The target is a phosphopantetheine-binding protein from Streptomycetaceae, or possibly one domain of it: MSSSSAEENTLRALFAEVLELEPESVGLDDDFFNLGGHSQSAIQLVVRIRSRLGVKLSVGDVFAEPTASGLATRLTRAPKASPSIRRLPRGETTT

The starting design is a three-helix minibinder: SREELLERLRKIVELLDSPIKNVKKIAEKNAGDPEERKKLRRKLYRELYRKNKPEFEELDELLDELDLEEILEE

Co-folded model of the target and the binder:
Amino acid sequence: MSSSSAEENTLRALFAEVLELEPESVGLDDDFFNLGGHSQSAIQLVVRIRSRLGVKLSVGDVFAEPTASGLATRLTRAPKASPSIRRLPRGETTT
Amino acid sequence: SREELLERLRKIVELLDSPIKNVKKIAEKNAGDPEERKKLRRKLYRELYRKNKPEFEELDELLDELDLEEILEE
């Protein structure tokens, strides 16, 4: 059905892990912060995304798109998790 | 030093938590409809991000410099 449903379900599970909720209780359009999130839990969310998905998402991305559906879209465009860059090879999708 | 990086991280966390709570309160007071509250929260979170871009940029730099395991220990 939706091509992004696997990412959306992964993010719902991560929201639930960080916020100590059941994954089924996290809707696709529920705000991470309205579910009880705050700045430290947003950091934990980003760290878990980097660790488990290998995607370098910023904390600011969570504020710009605080829902599982919005962040799933960001995952498909985010750079792979890598060390801080002195010099990054040019990729058109990331800088 | 690791301790300096963690303290800077903690200070940014504290700086952002009050505005996050304010967004929730403002949305509750100014929109009774759940869909309108969601739209208002999204607008206010984006404004918070925009107004605090240097702090968000520093936060990203700190996350890049701290090891992921060190952050989880905090």

Its first helix lies against target Phe33 and Ser39. The second crosses target Val59 and Phe63, with salt bridges to target Asp31, Arg50, Lys56 and Glu65, and the third rests on target Val47. Every structure and binding outcome here is computed, not measured. Each design mutates the parent, meaning the best binder so far.

Problem: Binder Ile71 touches target Val47. What does isoleucine 71 to phenylalanine do?

Solution: Predicted affinity is about the same. The ring also reaches target Ile43, with no evident benefit.

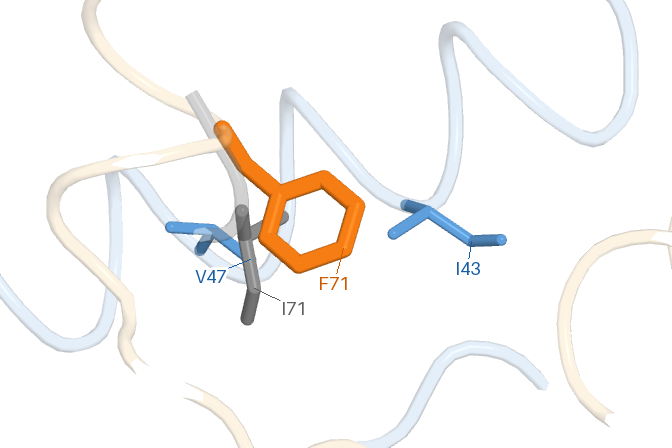
Isoleucine 71 to phenylalanine beside target Ile43 and Val47, with the old side chain gray, the new one orange and target residues blue. These views use one predicted model apiece and draw its polar contacts as dashes; only those that persist from model to model count as bonds in the text.

Problem: Binder Ser18 has no steady target contact. How does serine 18 to arginine fare?

Solution: The calculation is indifferent. Arginine finds no lasting partner either.

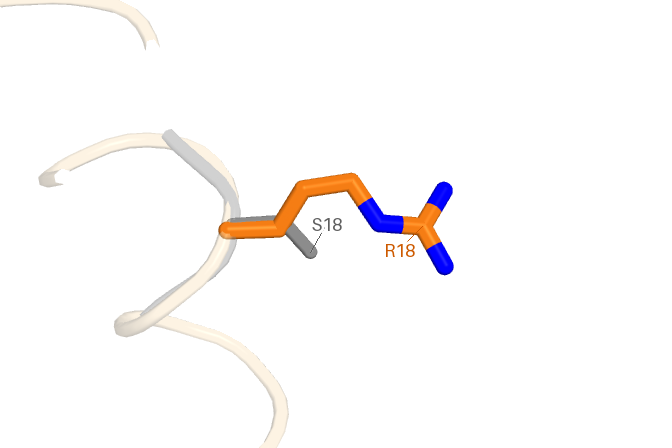
Serine 18 to arginine, with no target residue nearby.

Problem: Binder Arg42 grazes target Asp29 and Thr67, while Glu61 has no steady contact. What follows from arginine 42 to asparagine with glutamate 61 to aspartate?

Solution: Predicted affinity holds level. Asn42 meets target Pro66, perhaps too modest a contact to matter, and Asp61 stays unengaged.

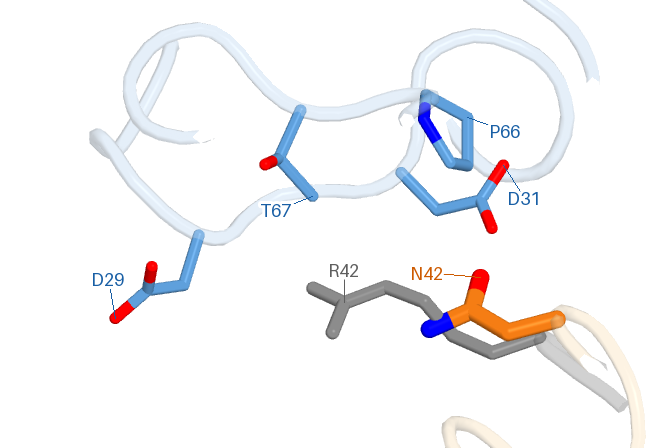
Arginine 42 to asparagine near target Asp29, Asp31, Pro66 and Thr67.

Problem: Starting from that same lightly engaged Arg42, what does arginine 42 to methionine do?

Solution: Predicted affinity is higher, and this design becomes the parent. Met42 lies against target Asp31 and Pro66, and binder Tyr45 gains a hydrogen bond to that aspartate. A flexible, nonpolar chain probably covers this patch better than arginine or the shorter asparagine.

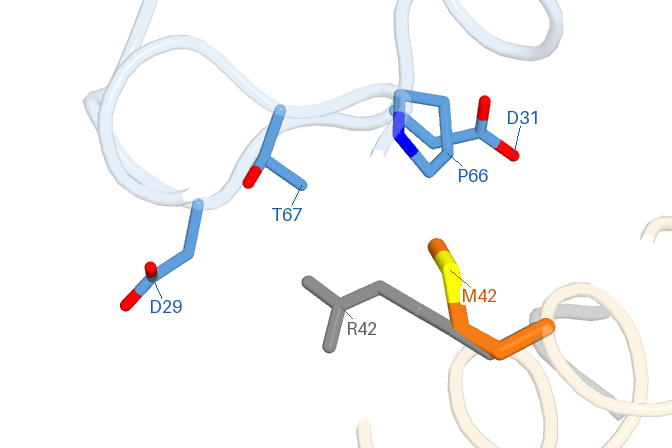
Arginine 42 to methionine near target Asp29, Asp31, Pro66 and Thr67.

Problem: Binder Arg41 forms a salt bridge with target Asp31 and touches Asn34; binder Leu59 touches target Val59. What comes of arginine 41 to lysine with leucine 59 to asparagine?

Solution: The calculation disfavors the pair. Lys41 keeps the bridge and hydrogen-bonds to target Asn34, while Asn59 still meets the valine. A polar amide on a hydrophobic surface may be costly, but neither mutation is tested alone.

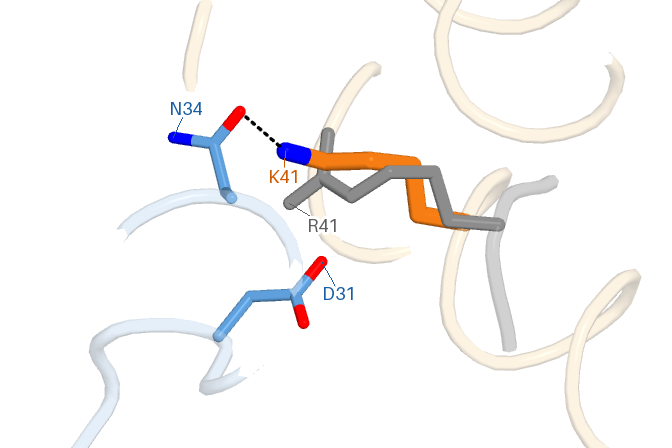
Arginine 41 to lysine beside target Asp31 and Asn34.

Problem: Binder Leu9 rests on target Ile43. What about leucine 9 to methionine?

Solution: Predicted affinity is essentially unchanged. Methionine supplies the same nonpolar contact.

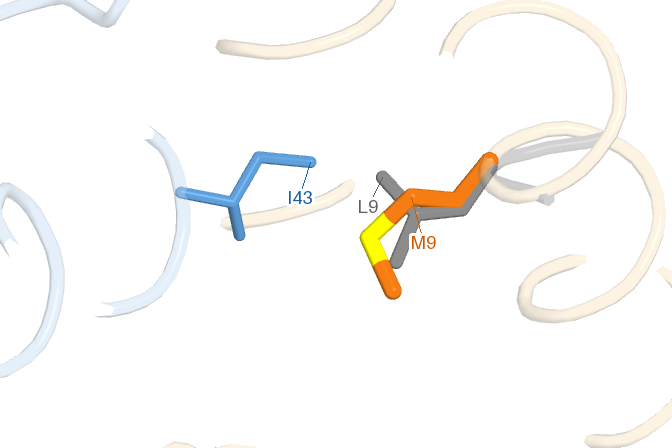
Leucine 9 to methionine beside target Ile43.

Problem: Binder Tyr49 covers target Gly60, and Leu63 leans on target Arg50. How does tyrosine 49 to tryptophan with leucine 63 to glycine fare?

Solution: Predicted affinity is lower. Trp49 still covers the glycine, but Gly63 has no steady contact. Glycine removes packing and tends to destabilize helices, a plausible cause, though the tryptophan may contribute.

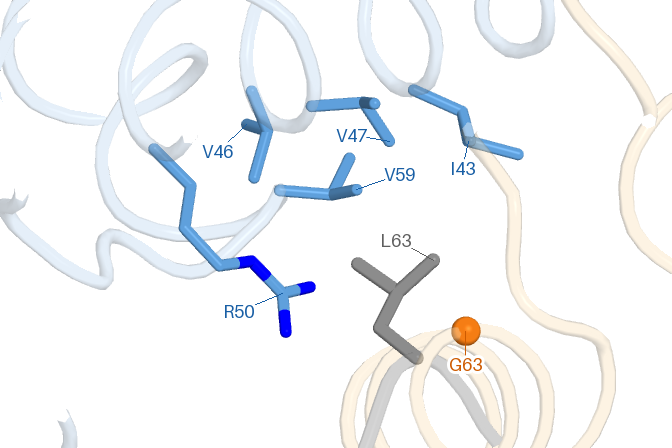
Leucine 63 to glycine near target Ile43, Val46, Val47, Arg50 and Val59.

Problem: Binder Lys38 touches target Asp29 and hydrogen-bonds to its backbone. What does lysine 38 to arginine do?

Solution: The calculation has no preference. Arg38 only brushes the aspartate, suggesting that the hydrogen bond contributes little.

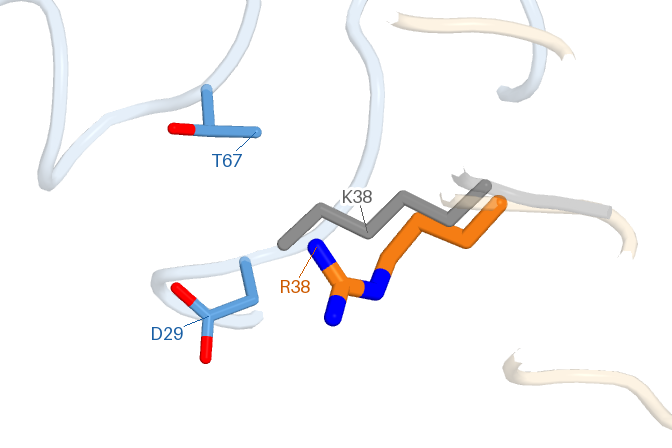
Lysine 38 to arginine near target Asp29 and Thr67.

Problem: Binder Leu16 touches target Ser39, and Lys24 hydrogen-bonds to the backbone of target Phe33. What follows from leucine 16 to alanine with lysine 24 to arginine?

Solution: This design is disfavored by the calculation. Ala16 hardly reaches target Ser39, Arg24 merely skims target Phe33 and Asn34, and binder Phe56 and Leu63 each lose a contact. Either mutation could be loosening the first helix's hold.

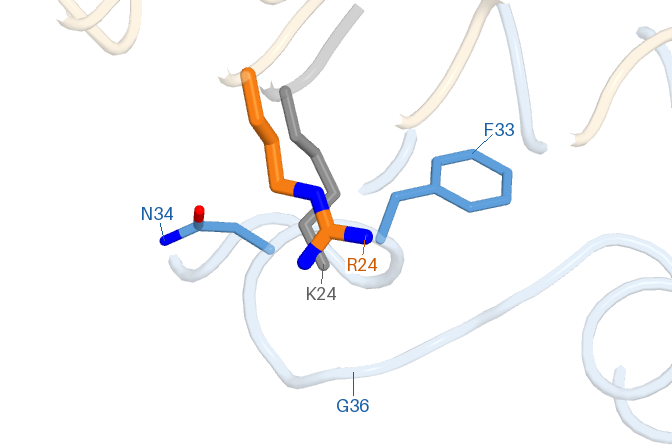
Lysine 24 to arginine near target Phe33, Asn34 and Gly36.

Problem: Binder Lys38 still bonds to the backbone of target Asp29. What about lysine 38 to tyrosine?

Solution: Predicted affinity stays about level. Tyr38 just grazes target Asp29 and Thr67, so even the positive charge seems dispensable here.

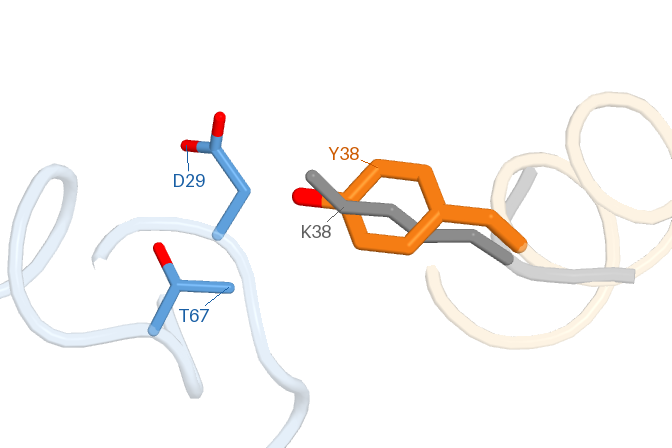
Lysine 38 to tyrosine near target Asp29 and Thr67.

Problem: Binder Ile20 sits among target Phe33, His38, Ser39 and Phe63. What happens when isoleucine 20 to methionine joins lysine 38 to arginine, beside target Asp29?

Solution: The calculation rates this design like the parent. Met20 retains only the two phenylalanines, which may be the contacts that count. This time Arg38 keeps the backbone hydrogen bond.

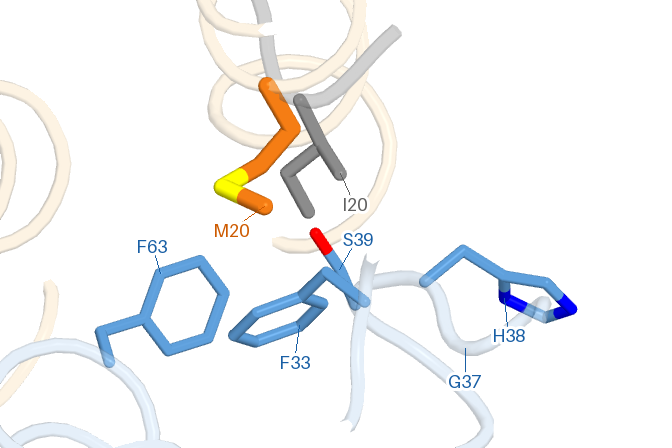
Isoleucine 20 to methionine among target Phe33, His38, Ser39 and Phe63.

Problem: Binder Tyr49 contacts only target Gly60. What does tyrosine 49 to valine do?

Solution: The calculation favors it, making it the new parent. Val49 touches target Gly60, Phe63 and Ala64, probably because a compact side chain nestles where a ring cannot. Contacts also shift along the first helix, where binder Val13 gains packing and Leu9 leaves target Ile43.

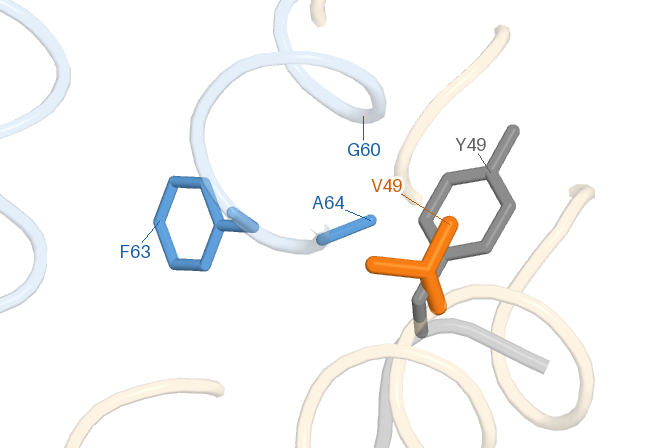
Tyrosine 49 to valine against target Gly60, Phe63 and Ala64.

Problem: Binder Lys25 has no steady target partner. How does lysine 25 to arginine fare?

Solution: Predicted affinity hardly moves. Arginine keeps the charge and likewise stays off the target.

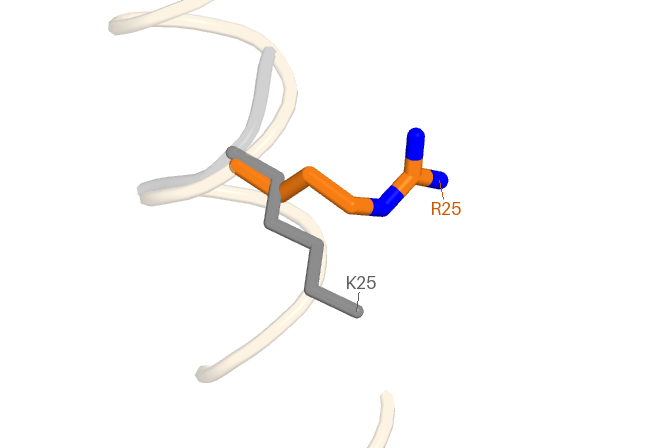
Lysine 25 to arginine, with no target residue nearby.

Problem: Binder Asp64 forms salt bridges with target Arg50 and Lys56, and Leu68 touches target Val47. What comes of aspartate 64 to asparagine with leucine 68 to isoleucine?

Solution: The pair is neutral in the calculation. Asn64 trades both bridges for a hydrogen bond to target Arg50, and Ile68 keeps the valine contact. The bridges may add little, as is common for those exposed to water.

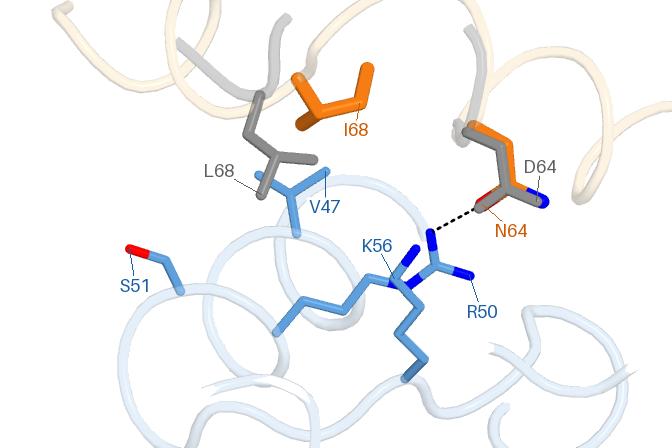
Aspartate 64 to asparagine and leucine 68 to isoleucine near target Val47, Arg50 and Lys56.

Problem: Binder Leu9 now lacks a steady contact, while Val13 touches target Ser39, Gln40 and Ile43. What follows from leucine 9 to glutamine with valine 13 to alanine?

Solution: Predicted affinity is higher, and both mutations pass into the parent. Gln9 hydrogen-bonds to target Gln40 and touches Ile43. Ala13 stays against target Ser39 and Gln40, with a backbone hydrogen bond to the serine. The smaller residue may let the helix settle while glutamine adds a polar partner, but their contributions cannot be separated.

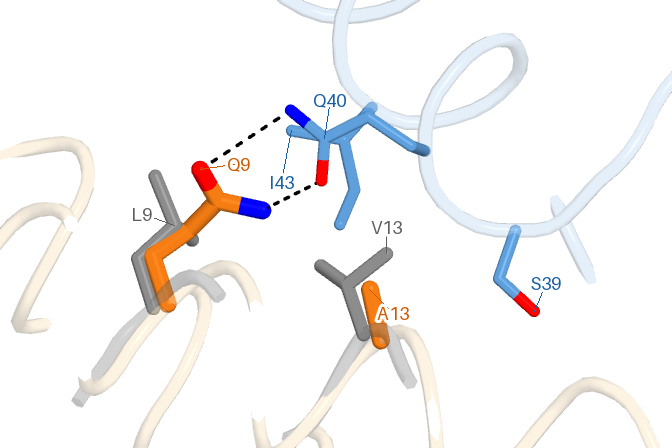
Valine 13 to alanine and leucine 9 to glutamine beside target Ser39, Gln40 and Ile43.

Problem: Binder Asp67 lies in a loop without steady target contact. What does aspartate 67 to glutamate do?

Solution: The calculation sees little difference. The longer acid also goes unpaired.

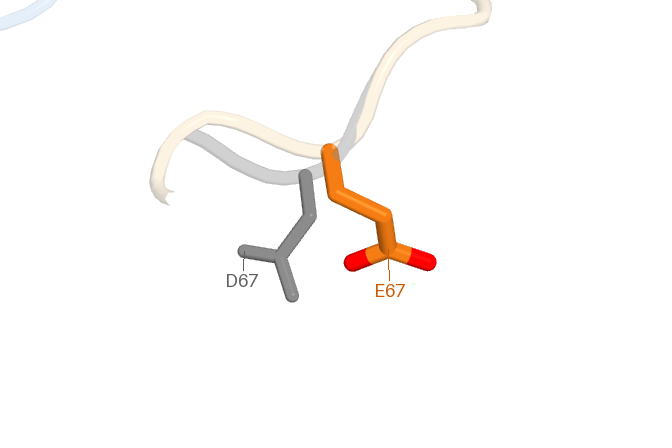
Aspartate 67 to glutamate, with no target residue nearby.

Problem: Binder Ile20 touches target Phe33, Ser39 and Phe63, while Lys29 has no steady contact. What about isoleucine 20 to leucine with lysine 29 to arginine?

Solution: Predicted affinity matches the parent's. Leu20 keeps those contacts and adds target His38, while Arg29 remains free. Position 20 appears to accept several similarly sized hydrophobic residues.

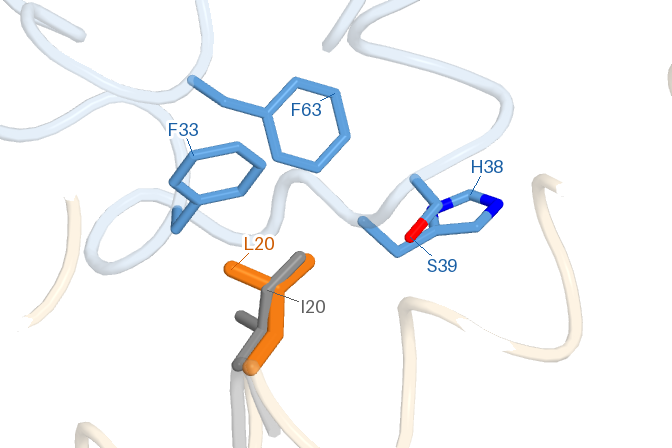
Isoleucine 20 to leucine among target Phe33, His38, Ser39 and Phe63.

Problem: Binder Tyr45 hydrogen-bonds to target Asp31 and lies against Phe33, Ala64 and Pro66; binder Leu72 touches target Val47 and Arg48. How does tyrosine 45 to glutamine with leucine 72 to isoleucine fare?

Solution: Predicted affinity is much lower. Gln45 offers only a hydrogen bond to the backbone of target Phe63, Ile72 keeps only the valine, and binder Asp60 loses its salt bridge to target Arg50. Losing the ring is the likeliest cause, although both mutations may matter.

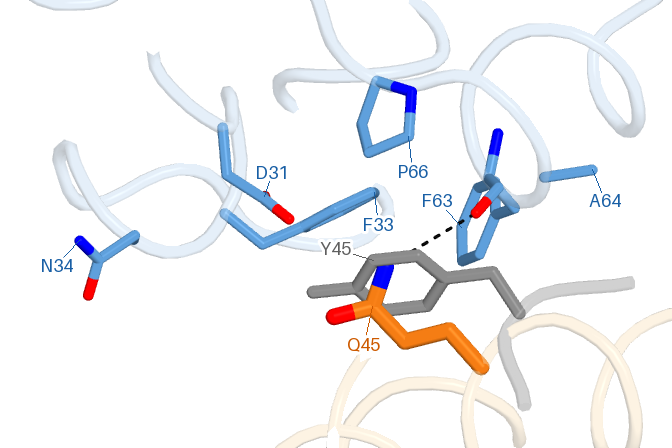
Tyrosine 45 to glutamine near target Asp31, Phe33, Phe63, Ala64 and Pro66.

Problem: With binder Tyr45 in that same pocket, what does tyrosine 45 to serine do alone?

Solution: It is disfavored by the calculation. Ser45 scarcely reaches target Phe63 and Ala64, and binder Ile20, Arg41 and Met42 each lose a contact. Tyrosine apparently both fills the pocket and positions a hydroxyl for target Asp31, which neither replacement manages.

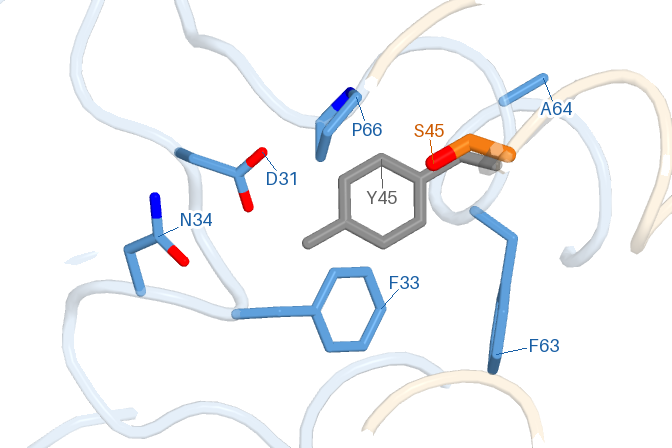
Tyrosine 45 to serine near target Asp31, Phe33, Phe63, Ala64 and Pro66.

The best design overall carries Gln9, Ala13, Met42 and Val49: SREELLERQRKIAELLDSPIKNVKKIAEKNAGDPEERKKLRMKLYRELVRKNKPEFEELDELLDELDLEEILEE

Its predicted affinity is much higher than that of the starting design, and its interface is modelled with confidence.

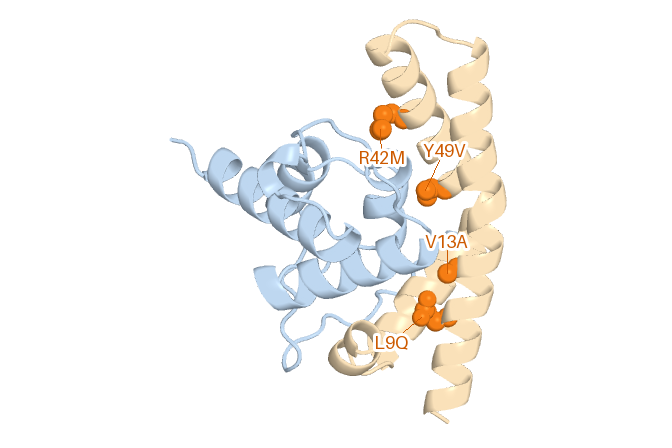
The final complex, with the target pale blue, the binder pale orange and side chains that differ from the start as orange spheres.

Against this target, the predictions favor a hydrophobic center with well-placed polar partners. They favor binder Tyr45 between target Asp31, Phe33 and Pro66, nonpolar Met42 beside it, compact Val49 over target Gly60, Phe63 and Ala64, and a medium-sized hydrophobic residue at binder position 20. Near target Ser39 and Gln40, they favor binder Gln9 and Ala13 together, alongside the hydrogen bonds of the untested Asp17. Binder Phe56, Leu59, Leu63 and the third helix cover the nonpolar strip formed by target Ile43, Val47 and Val59.

The predictions argue against smaller polar residues at binder position 45. Less firmly, since these mutations come paired, they argue against stripping the leucines at 16, 59 and 63 or replacing Lys24. They show no gain from the swaps tried at binder position 38 or at positions away from the target.